# Antibody Fv mutants against a DUF7662 domain-containing protein

Target, a DUF7662 domain-containing protein from Bacillaceae: MPKISVYLPLSHYLEQQVSAGKSLVKLSFNEIENLIKGELPPTARNNRNWWANSYNEKSRQCSAWLDYNWIKEDVKLKEEYVVFRYKT

Starting Fv: VH: QVQLVQSGAEMKKPGSSVKVSCKASGGDFSTKAIDWVRQAPGQGLEWMGGILPIDDTTKYAEKFQGRLTITADRATNTAYMELSSLRFEDTAIYYCARTKRSYDFSYVFYYWGQGTLVTVSS VL: DIVMTQSPLSLPVTPGEPASISCRSNQSLLDDDGFNALNWYLQRPGQSPQVLIYFLDFRAPGVPDRFSGSGSGTDFTLKISRVEAEDVGVYYCMQSLQLPVTFGPGTKVDIK

The predicted pose of the binder on its target:
């Protein structure tokens, strides 16, 4: 069901990084939670597949970066961060 | 970078039809909705409808139901609108517009074509 | 259909001074996630519209920070902190909460 995503502030942040000339962005999970003014779900903190660069029926959170021309390059669950790369 | 390039201006008689094309480049054509918005001379903007090319889902404003057809050709990355039974009040600039969100009719129009003037006169 | 209104419809401005445009809807534009589905476009003379601000207050890429959006529910404002000559054109608000998406009538901003 199409809805405005709670992750829209992450998308906006990534857009601003392109405007600032950055093509590689590292964000801690806490930084992401501050951007969205809410908590990441337990699956984001515990399951690498939540961060996958692919859509499926149940999981469209990757729209927050893929639709803005960023890909998830890496995620470190123990260290609690994700790395995004801008696609050229 | 996303670009939308529309076909050229059209002169039409009342009762005829017009088909306007919108060729997209850059980004993923299939997963992003393409919408059509028109602007009569000296007037504001009016949404007409849109299509999601991957499955051909279409949405139409009720006032255009029955005479507006929106299609997409994934082989050429081109969307089309065809408006039939033209009237004088259909004289307008017709824009195609596109969103960033995939698989969704998100109506934030980030990308706009240059517009196509359609003049309906006898 | 959600009806959008704007005031003023014509706004003469002096460069360097602030400007403010009001937009109202006849229904709340808050979505299920708490976002206001209210967007602002600028159409400069002879050009296609361009998005300035989406979902209330997110500036689109390349839009200067002198543009800001605010409001909630049914009452929204676009502000330009210091108007520049390139800011002339027609400003439209648009609701993106439900079909058909609808635009306000526009506010024409012109140099005095």
């Amino acid at each position: 069901m199409p809805k405005i995503s709670v992750y829209l502030p992450l998308s906006h942040y990534l857009e601003q990084q392109v405007s600032a000339g950055k093509s590689l962005v590292k964000l801690s999970f806490n930084e992401i939670e501050n951007l969205i003014k809410g908590e990441l779900p337990p699956t984001a903190r515990n399951n690498r597949n939540w961060w996958a660069n692919s859509y499926n029926e149940k999981s469209r959170q990757c729209s927050a970066w893929l639709d803005y021309n960023w890909i998830k390059e890496d995620v470190k669950l123990k260290e609690e961060y994700v790395v995004f790369r801008y696609k050229t | 970078q996303v670009q939308l390039v529309q076909s050229g201006a059209e002169m039409k008689k009342p009762g005829s039809s017009v088909k306007v094309s919108c060729k997209a480049s850059g980004g993923d054509f299939s997963t992003k909705a393409i919408d059509w918005v028109r602007q009569a001379p000296g007037q504001g903007l009016e949404w007409m409808g849109g299509i999601l090319p991957i499955d051909d889902t279409t949405k139409y404003a009720e006032k255009f139901q029955g005479r507006l057809t929106i299609t997409a050709d994934r082989a050429t990355n081109t969307a089309y609108m065809e408006l039939s039974s033209l009237r004088f009040e259909d004289t307008a600039i017709y824009y195609c517009a596109r969103t960033k969100r995939s698989y969704d009719f998100s109506y934030v129009f980030y990308y706009w074509g240059q517009g196509t003037l359609v003049t309906v006169s006898s | 259909d959600i009806v959008m209104t704007q005031s003023p419809l014509s706004l003469p401005v002096t460069p360097g001074e602030p400007a403010s445009i009001s937009c109202r809807s006849n229904q709340s534009l808050l979505d299920d996630d708490g976002f206001n589905a209210l967007n602002w476009y600028l159409q400069r003379p002879g050009q296609s519209p361009q998005v300035l601000i989406y979902f209330l207050d997110f500036r689109a890429p390349g839009v200067p920070d002198r543009f800001s959006g605010s409001g909630s529910g049914t009452d929204f404002t676009l502000k330009i902190s210091r108007v520049e000559a390139e800011d002339v054109g027609v400003y439209y608000c648009m609701q993106s909460l439900q079909l058909p998406v609808t635009f306000g009538p526009g506010t024409k901003v012109d140099i005095k």

The site includes the target's N-terminal loop, a helix bearing Leu8, Pro9, His12 and Glu15, and a patch formed by Tyr55, Arg60, Asp67 and Tyr68. Initially, the light chain covers the loop and helix, while CDR-H3 meets the patch and Glu15. Numbering is sequential along each chain.

Every binding label here rests on scoring the interface of a predicted structure, so neither structures nor outcomes are measured. Each mutant is compared with the template, the best design so far.

## 1. CDR-L1 and CDR-L2

Light-chain Ala37Val, Phe55Asp and Phe58Asp give a far poorer predicted binder, with no reliable pose. In the template, light-chain Phe55 covers target Ile4 and Leu8, and Phe58 covers target Leu8, Pro9 and His12; Ala37 makes no consistent contact. Short, charged aspartates probably suit this largely nonpolar surface badly.

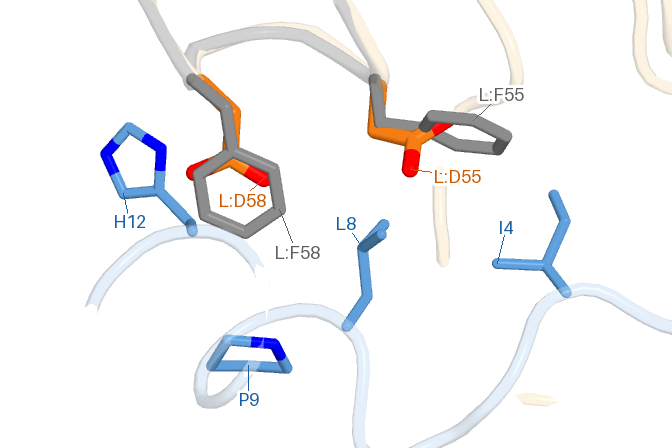
Light-chain Phe58Asp and Phe55Asp overlaid on the template pose near target Ile4, Leu8, Pro9 and His12, with old side chains gray, new ones orange and target residues blue. Only one of the repeated predictions is pictured each time, with dashes for its possible hydrogen bonds; the description keeps to bonds found in a majority of the models.

## 2. CDR-H3 and CDR-L2

With heavy-chain Ser102Lys and Asp104Ile plus light-chain Pro61Lys, the Fv is a much poorer predicted binder and cannot be placed confidently. The template's heavy-chain Ser102 hydrogen-bonds to target Tyr55 and Asp67, an arrangement a long lysine may not fit. Heavy-chain Asp104 only grazes the target, while light-chain Pro61 rests against target Glu15.

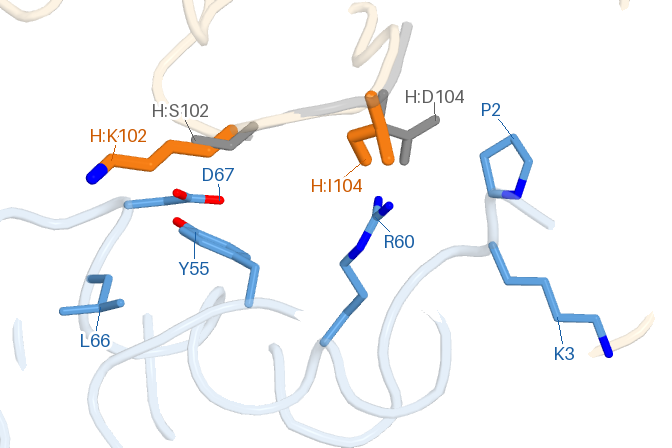
Heavy-chain Ser102Lys and Asp104Ile overlaid on the template pose near target Pro2, Lys3, Tyr55 and Asp67.

## 3. CDR-H3, CDR-L1 and CDR-L2

Heavy-chain Ser102Arg with light-chain Asp33Arg and Phe55Leu is a far poorer predicted binder. No dependable pose emerges. Arginine could in principle pair with target Asp67, but may be too bulky for the serine's place. The light-chain mutations also alter residues lying against target Val6, Ile4 and Leu8, so the cause is unresolved.

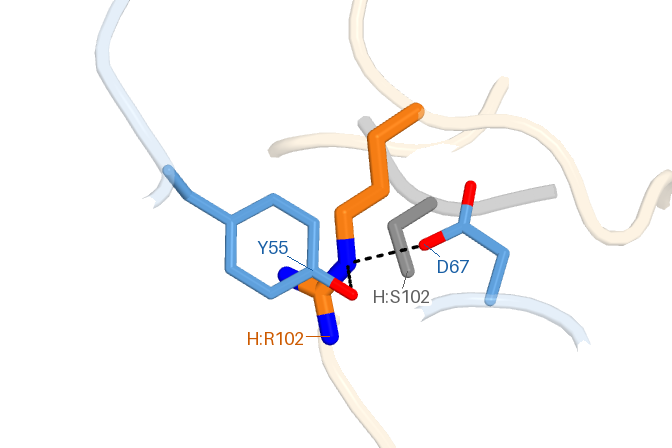
Heavy-chain Ser102Arg with target Tyr55 and Asp67.

## 4. CDR-H1 and CDR-H3

Heavy-chain Lys32Gly and Lys100Ile together make a much poorer predicted binder, whose placement is uncertain. In the template, heavy-chain Lys100 forms a salt bridge with target Glu15 and lies against Tyr68, while heavy-chain Lys32 brushes target Asp67. Removing positive charge beside these acidic residues is a plausible cause.

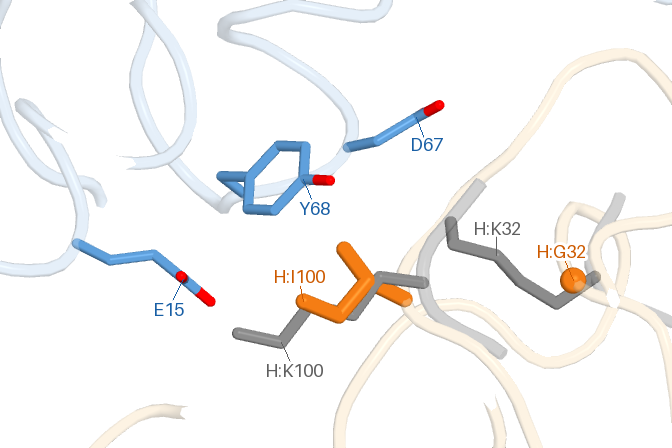
Heavy-chain Lys100Ile and Lys32Gly overlaid on the template pose near target Glu15, Asp67 and Tyr68.

## 5. CDR-L1, light-chain framework and CDR-L2

The light-chain Asp32Gly, Tyr54Lys and Phe58Ile mutant is a far poorer predicted binder and lacks a trustworthy pose. The template's light-chain Tyr54 hydrogen-bonds to target His12 and Glu15, and its Asp32 hardly reaches target Lys3. Isoleucine may cover the target helix less well than the flat Phe58 ring, though the effects cannot be separated.

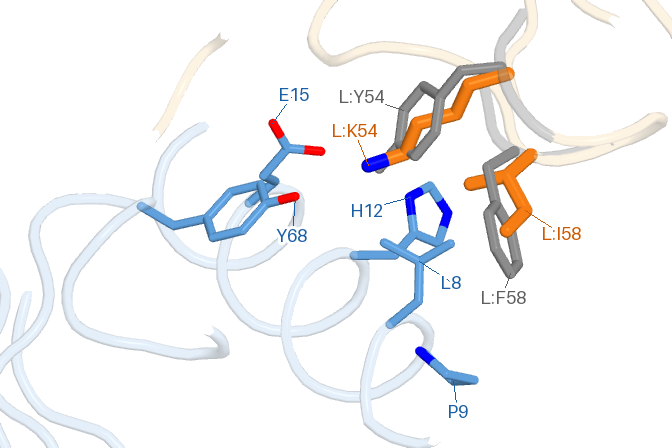
Light-chain Phe58Ile and Tyr54Lys overlaid on the template pose near target Leu8, Pro9, His12 and Glu15.

## 6. CDR-H3 and CDR-L2

Heavy-chain Tyr103Phe and Tyr110Glu with light-chain Phe55Tyr yield a better predicted binder, which becomes the template. Heavy-chain Phe103 still lies against target Tyr55 and Arg60, suggesting the hydroxyl is dispensable, and heavy-chain Glu110 is peripheral. Light-chain Tyr55 keeps target Leu8 but loses Ile4. The gain may come indirectly from CDR-L1, where light-chain Asp31 now hydrogen-bonds to target Ser5 and Asp33 to the target Val6 backbone.

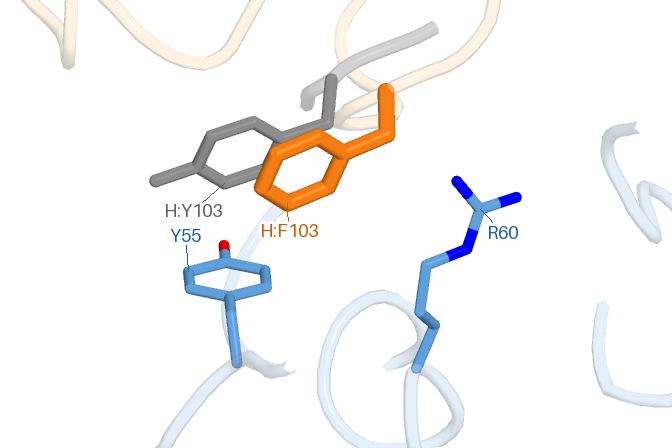
Heavy-chain Tyr103Phe with target Tyr55 and Arg60.

## 7. CDR-L1 and light-chain framework

Light-chain Asp33Leu and Tyr54Lys produce a better predicted binder, and both are carried forward. Leu33 trades a backbone hydrogen bond for nonpolar contact with target Ile4 and Val6. Lys54 replaces the tyrosine's hydrogen bonds with a salt bridge to target Glu15. These matches apparently outweigh lost contacts with target Ser5 and the approach of heavy-chain Glu110 to the like-charged Glu15. Tyr54Lys also occurs in mutant 5, so that result may reflect its companions or the earlier template.

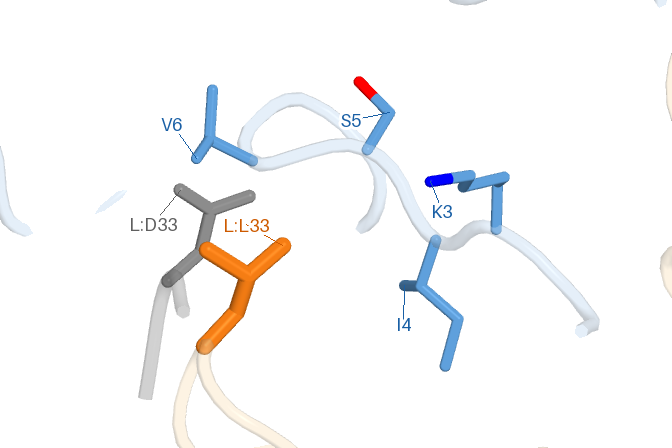
Light-chain Asp33Leu with target Ile4, Ser5 and Val6.

## 8. CDR-H3 and CDR-L1

Combining heavy-chain Asp104Tyr with light-chain Leu33Glu gives a poorer predicted binder. The template's heavy-chain Asp104 lies against target Lys3, whereas tyrosine finds no stable partner. Light-chain Glu33 retains target Val6 but loses Ile4. The mutant thus removes an acid beside a lysine and adds one beside nonpolar residues, and either could be costly.

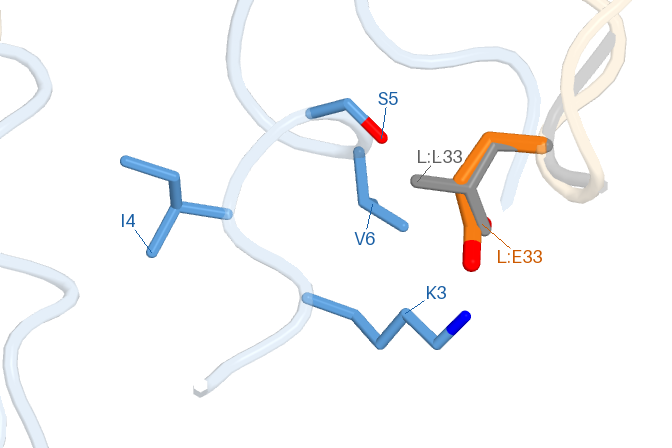
Light-chain Leu33Glu with target Ile4, Ser5 and Val6.

## 9. CDR-H3

A far poorer predicted binder results from heavy-chain Ser102His and Phe103Asp. His102 keeps the backbone hydrogen bond to target Asp67 but loses the side-chain one. Asp103 leaves target Tyr55 and scarcely reaches Arg60, suggesting that opposite charge cannot substitute for the ring's surface. Heavy-chain Lys32 also loses the salt bridge it makes to target Asp67 in this template.

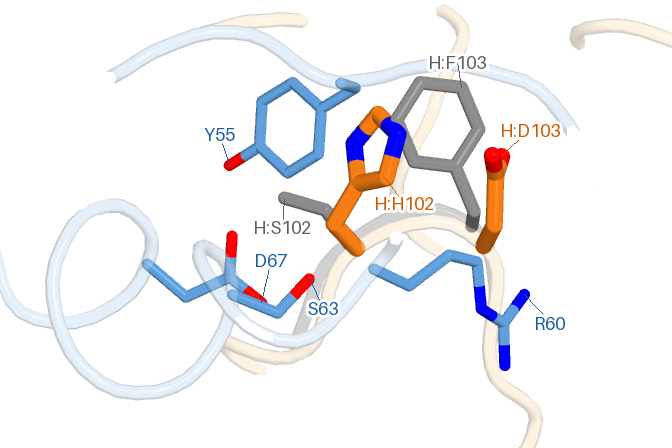
Heavy-chain Ser102His and Phe103Asp with target Tyr55, Arg60 and Asp67.

## 10. CDR-L1 and CDR-L2

Light-chain Asp31Phe and Tyr55Val make the Fv a poorer predicted binder. Phe31 gains fuller contact with target Ile4, but light-chain Leu33 loses that residue. In this template light-chain Tyr55 spans target Ile4 and Leu8, while valine reaches only Leu8. The added ring apparently fails to compensate for the one removed.

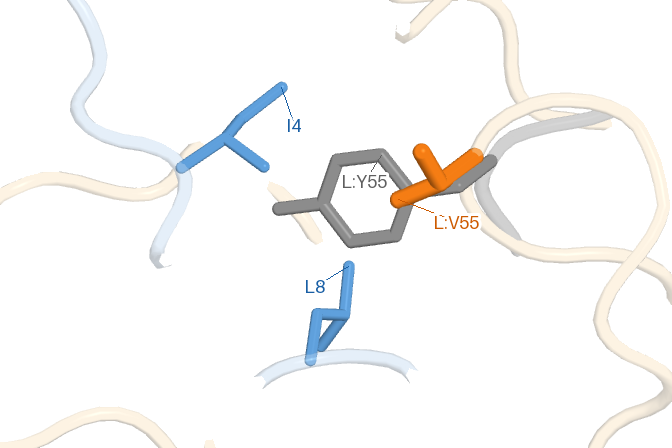
Light-chain Tyr55Val with target Ile4 and Leu8.

## 11. CDR-H3, CDR-L2 and CDR-L3

Heavy-chain Arg101Leu with light-chain Tyr55Trp and Leu97Arg is a comparable predicted binder, and the template stays. Light-chain Trp55 still spans target Ile4 and Leu8, consistent with room for a larger ring, and Arg97 remains marginal. Heavy-chain Leu101 gives up the arginine's contact with target Tyr68. New contacts from heavy-chain Tyr107 and light-chain Leu99 to target Met1 may offset this.

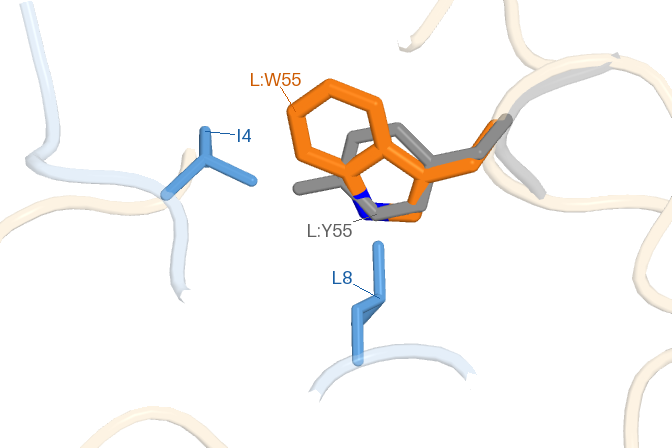
Light-chain Tyr55Trp with target Ile4 and Leu8.

## 12. CDR-H3, CDR-L1 and CDR-L2

Heavy-chain Phe105Val plus light-chain Asp31Glu and Tyr55Pro is a much poorer predicted binder, with no credible pose. Heavy-chain Phe105 and light-chain Asp31 only skim the target's N-terminal loop in the template. Light-chain Tyr55Pro is the likelier cause, since it removes the ring over target Ile4 and Leu8 and constrains the CDR-L2 backbone.

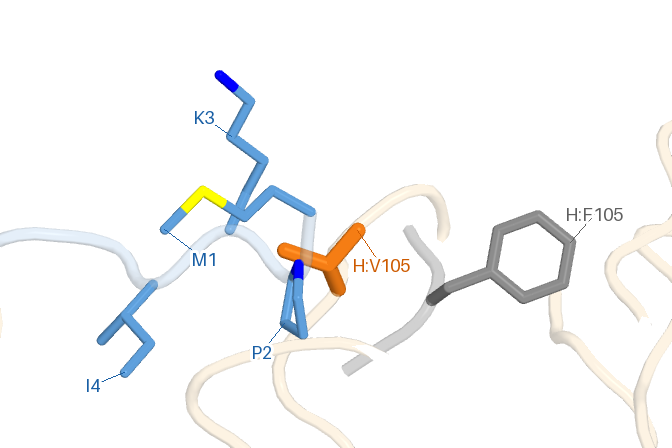
Heavy-chain Phe105Val overlaid on the template pose near target Pro2 and Lys3.

## 13. CDR-H1, CDR-H3 and CDR-L2

Introducing heavy-chain Lys32Ser and Phe103Asn with light-chain Phe58His leaves a far poorer predicted binder that cannot be reliably positioned. Serine cannot reproduce the salt bridge to target Asp67, asparagine offers little surface to target Tyr55 and Arg60, and histidine puts a more polar ring beside target Leu8. Any of these may contribute.

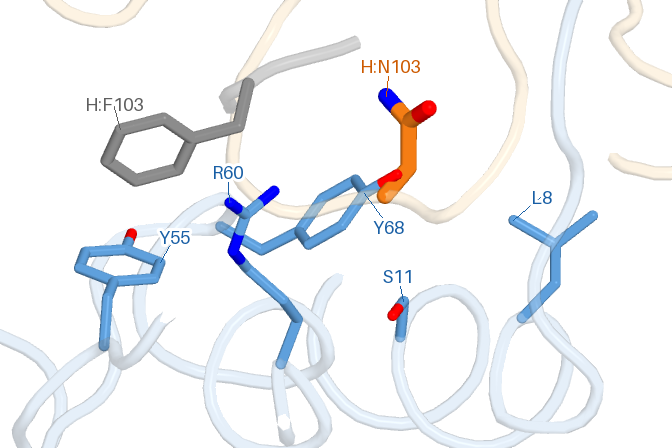
Heavy-chain Phe103Asn overlaid on the template pose near target Tyr55 and Arg60.

## 14. CDR-H3 and CDR-L1

Heavy-chain Phe105Met with light-chain Asp31Asn and Leu33Ile is a better predicted binder and replaces the template. The mutated positions' contacts do not explain why: light-chain Ile33 covers target Ile4 and Val6 as leucine did, and the other two stay peripheral. Elsewhere, heavy-chain Arg101 gains contact with target Ser63 and light-chain Leu99 with target Pro2, perhaps reflecting a closer overall fit.

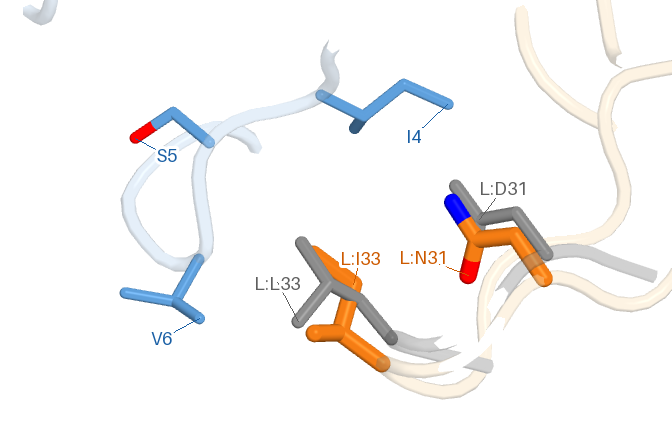
Light-chain Leu33Ile and Asp31Asn with target Ile4, Ser5 and Val6.

## 15. CDR-H3, CDR-L1 and CDR-L2

The mutant carrying heavy-chain Arg101Ser and light-chain Phe35Ile and Tyr55Ser is a far poorer predicted binder. Light-chain Ile35 preserves contact with target Ile4, Leu8 and Pro9, but Ser55 abandons Ile4 and Leu8 for a hydrogen bond to target His12. Heavy-chain Ser101 hydrogen-bonds to target Tyr68, forfeiting the arginine's bond to Ser11 and its contact surface on Ser63 and Tyr68. New polar bonds seem insufficient to replace the lost packing.

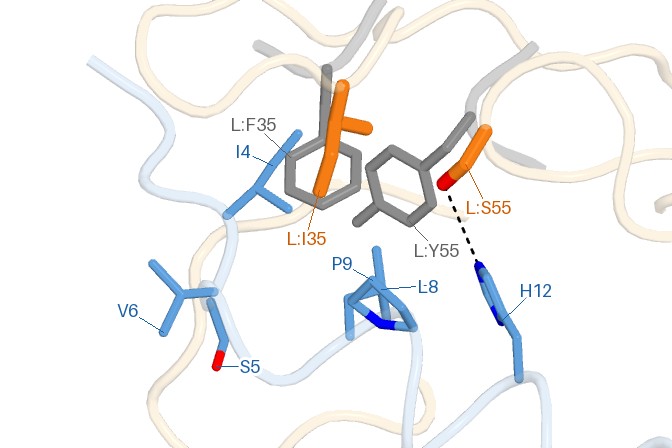
Light-chain Phe35Ile and Tyr55Ser with target Ile4, Leu8, Pro9 and His12.

## 16. CDR-H1, CDR-L2 and CDR-L3

Heavy-chain Lys32Arg and light-chain Tyr55Phe and Leu99Ser give a poorer predicted binder. Heavy-chain Arg32 keeps the salt bridge to target Asp67, and light-chain Phe55 still covers target Ile4 and Leu8. The cost may lie with light-chain Ser99, which loses target Pro2, or in CDR-H3, where Arg101 and Ser102 lose contacts with the target patch.

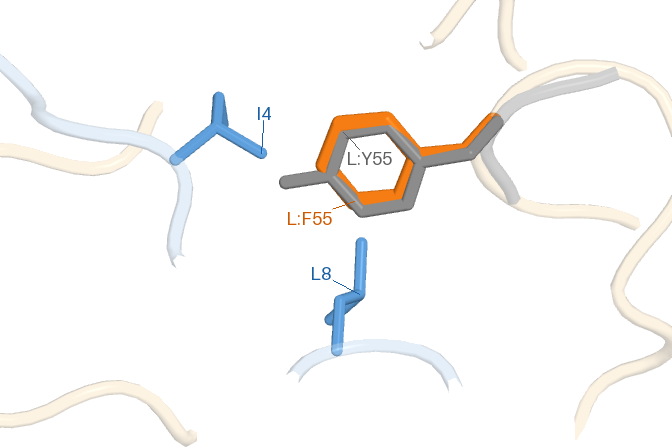
Light-chain Tyr55Phe with target Ile4 and Leu8.

## 17. CDR-H3 and CDR-L2

With heavy-chain Arg101Lys and light-chain Phe58Ser and Arg59Pro, the design is a much poorer predicted binder. Light-chain Ser58 hydrogen-bonds to target His12 but no longer covers Leu8 and Pro9, probably a substantial loss; Pro59 stays peripheral. Heavy-chain Lys101 hydrogen-bonds to target Ser63 while losing Ser11 and Tyr68, so conserving the charge does not conserve the contacts.

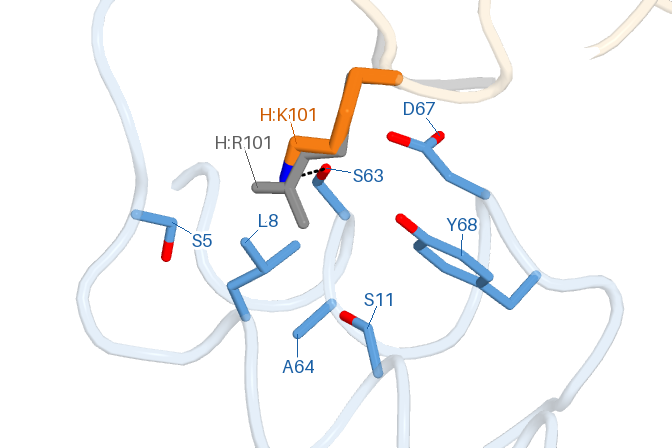
Heavy-chain Arg101Lys with target Ser11, Ser63 and Tyr68.

## 18. CDR-H3, CDR-L1 and CDR-L2

Heavy-chain Ser102Lys with light-chain Phe35Val and Phe58Gln is a far poorer predicted binder. Heavy-chain Lys102 retains the backbone hydrogen bond to target Asp67 but forms no salt bridge and loses target Tyr55, while heavy-chain Lys32 loses its bridge to Asp67. Light-chain Val35 withdraws from target Leu8 and Pro9, and Gln58 from Pro9. Both chains appear to fit less well.

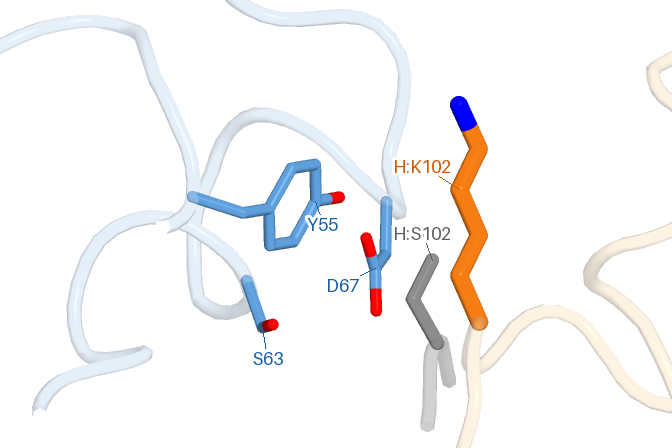
Heavy-chain Ser102Lys with target Tyr55, Ser63 and Asp67.

## Final design

The best design is mutant 14: VH: QVQLVQSGAEMKKPGSSVKVSCKASGGDFSTKAIDWVRQAPGQGLEWMGGILPIDDTTKYAEKFQGRLTITADRATNTAYMELSSLRFEDTAIYYCARTKRSFDMSYVFEYWGQGTLVTVSS VL: DIVMTQSPLSLPVTPGEPASISCRSNQSLLNDIGFNALNWYLQRPGQSPQVLIKYLDFRAPGVPDRFSGSGSGTDFTLKISRVEAEDVGVYYCMQSLQLPVTFGPGTKVDIK

It carries heavy-chain Tyr103Phe, Phe105Met and Tyr110Glu and light-chain Asp31Asn, Asp33Ile, Tyr54Lys and Phe55Tyr. It is a far better predicted binder than the starting Fv, although confidence in its modelled interface is only moderate.

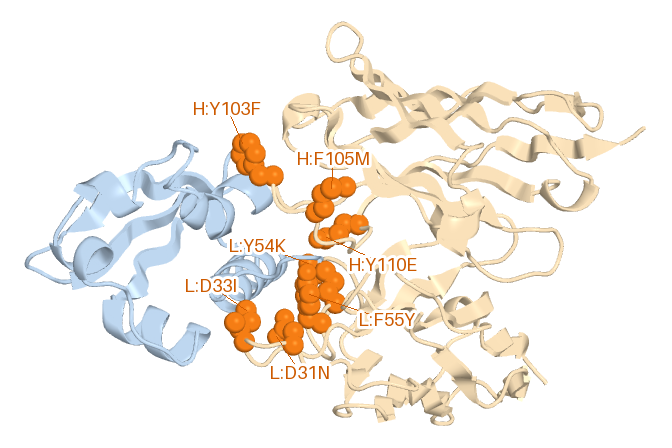
The final complex, with the target pale blue, the Fv pale orange and side chains that differ from the start as orange spheres.

## What the predictions favor

Because every mutant combines mutations, preferences at single positions are inferences. Over target Ile4, Val6, Leu8 and Pro9, the predictions favor nonpolar cover from the light chain: isoleucine or leucine at 33, phenylalanine at 35 and 58, and an aromatic ring such as tyrosine at 55. Light-chain Leu99 extends this cover to target Pro2.

The target's acidic residues appear to want positive partners, with heavy-chain Lys100 and light-chain Lys54 at Glu15 and heavy-chain Lys32 at Asp67. In CDR-H3, the predictions favor a small hydrogen-bonding serine at 102, between target Tyr55 and Asp67, and an aromatic ring at 103, against target Tyr55 and Arg60. Heavy-chain Arg101 adds contacts but may be replaceable.

The changes to avoid, on these predictions, are bulky residues at heavy-chain 102, acids against the nonpolar surface, loss of positive charge beside target Glu15 and Asp67, and exchange of the interface rings for small or polar side chains, even where a new hydrogen bond forms.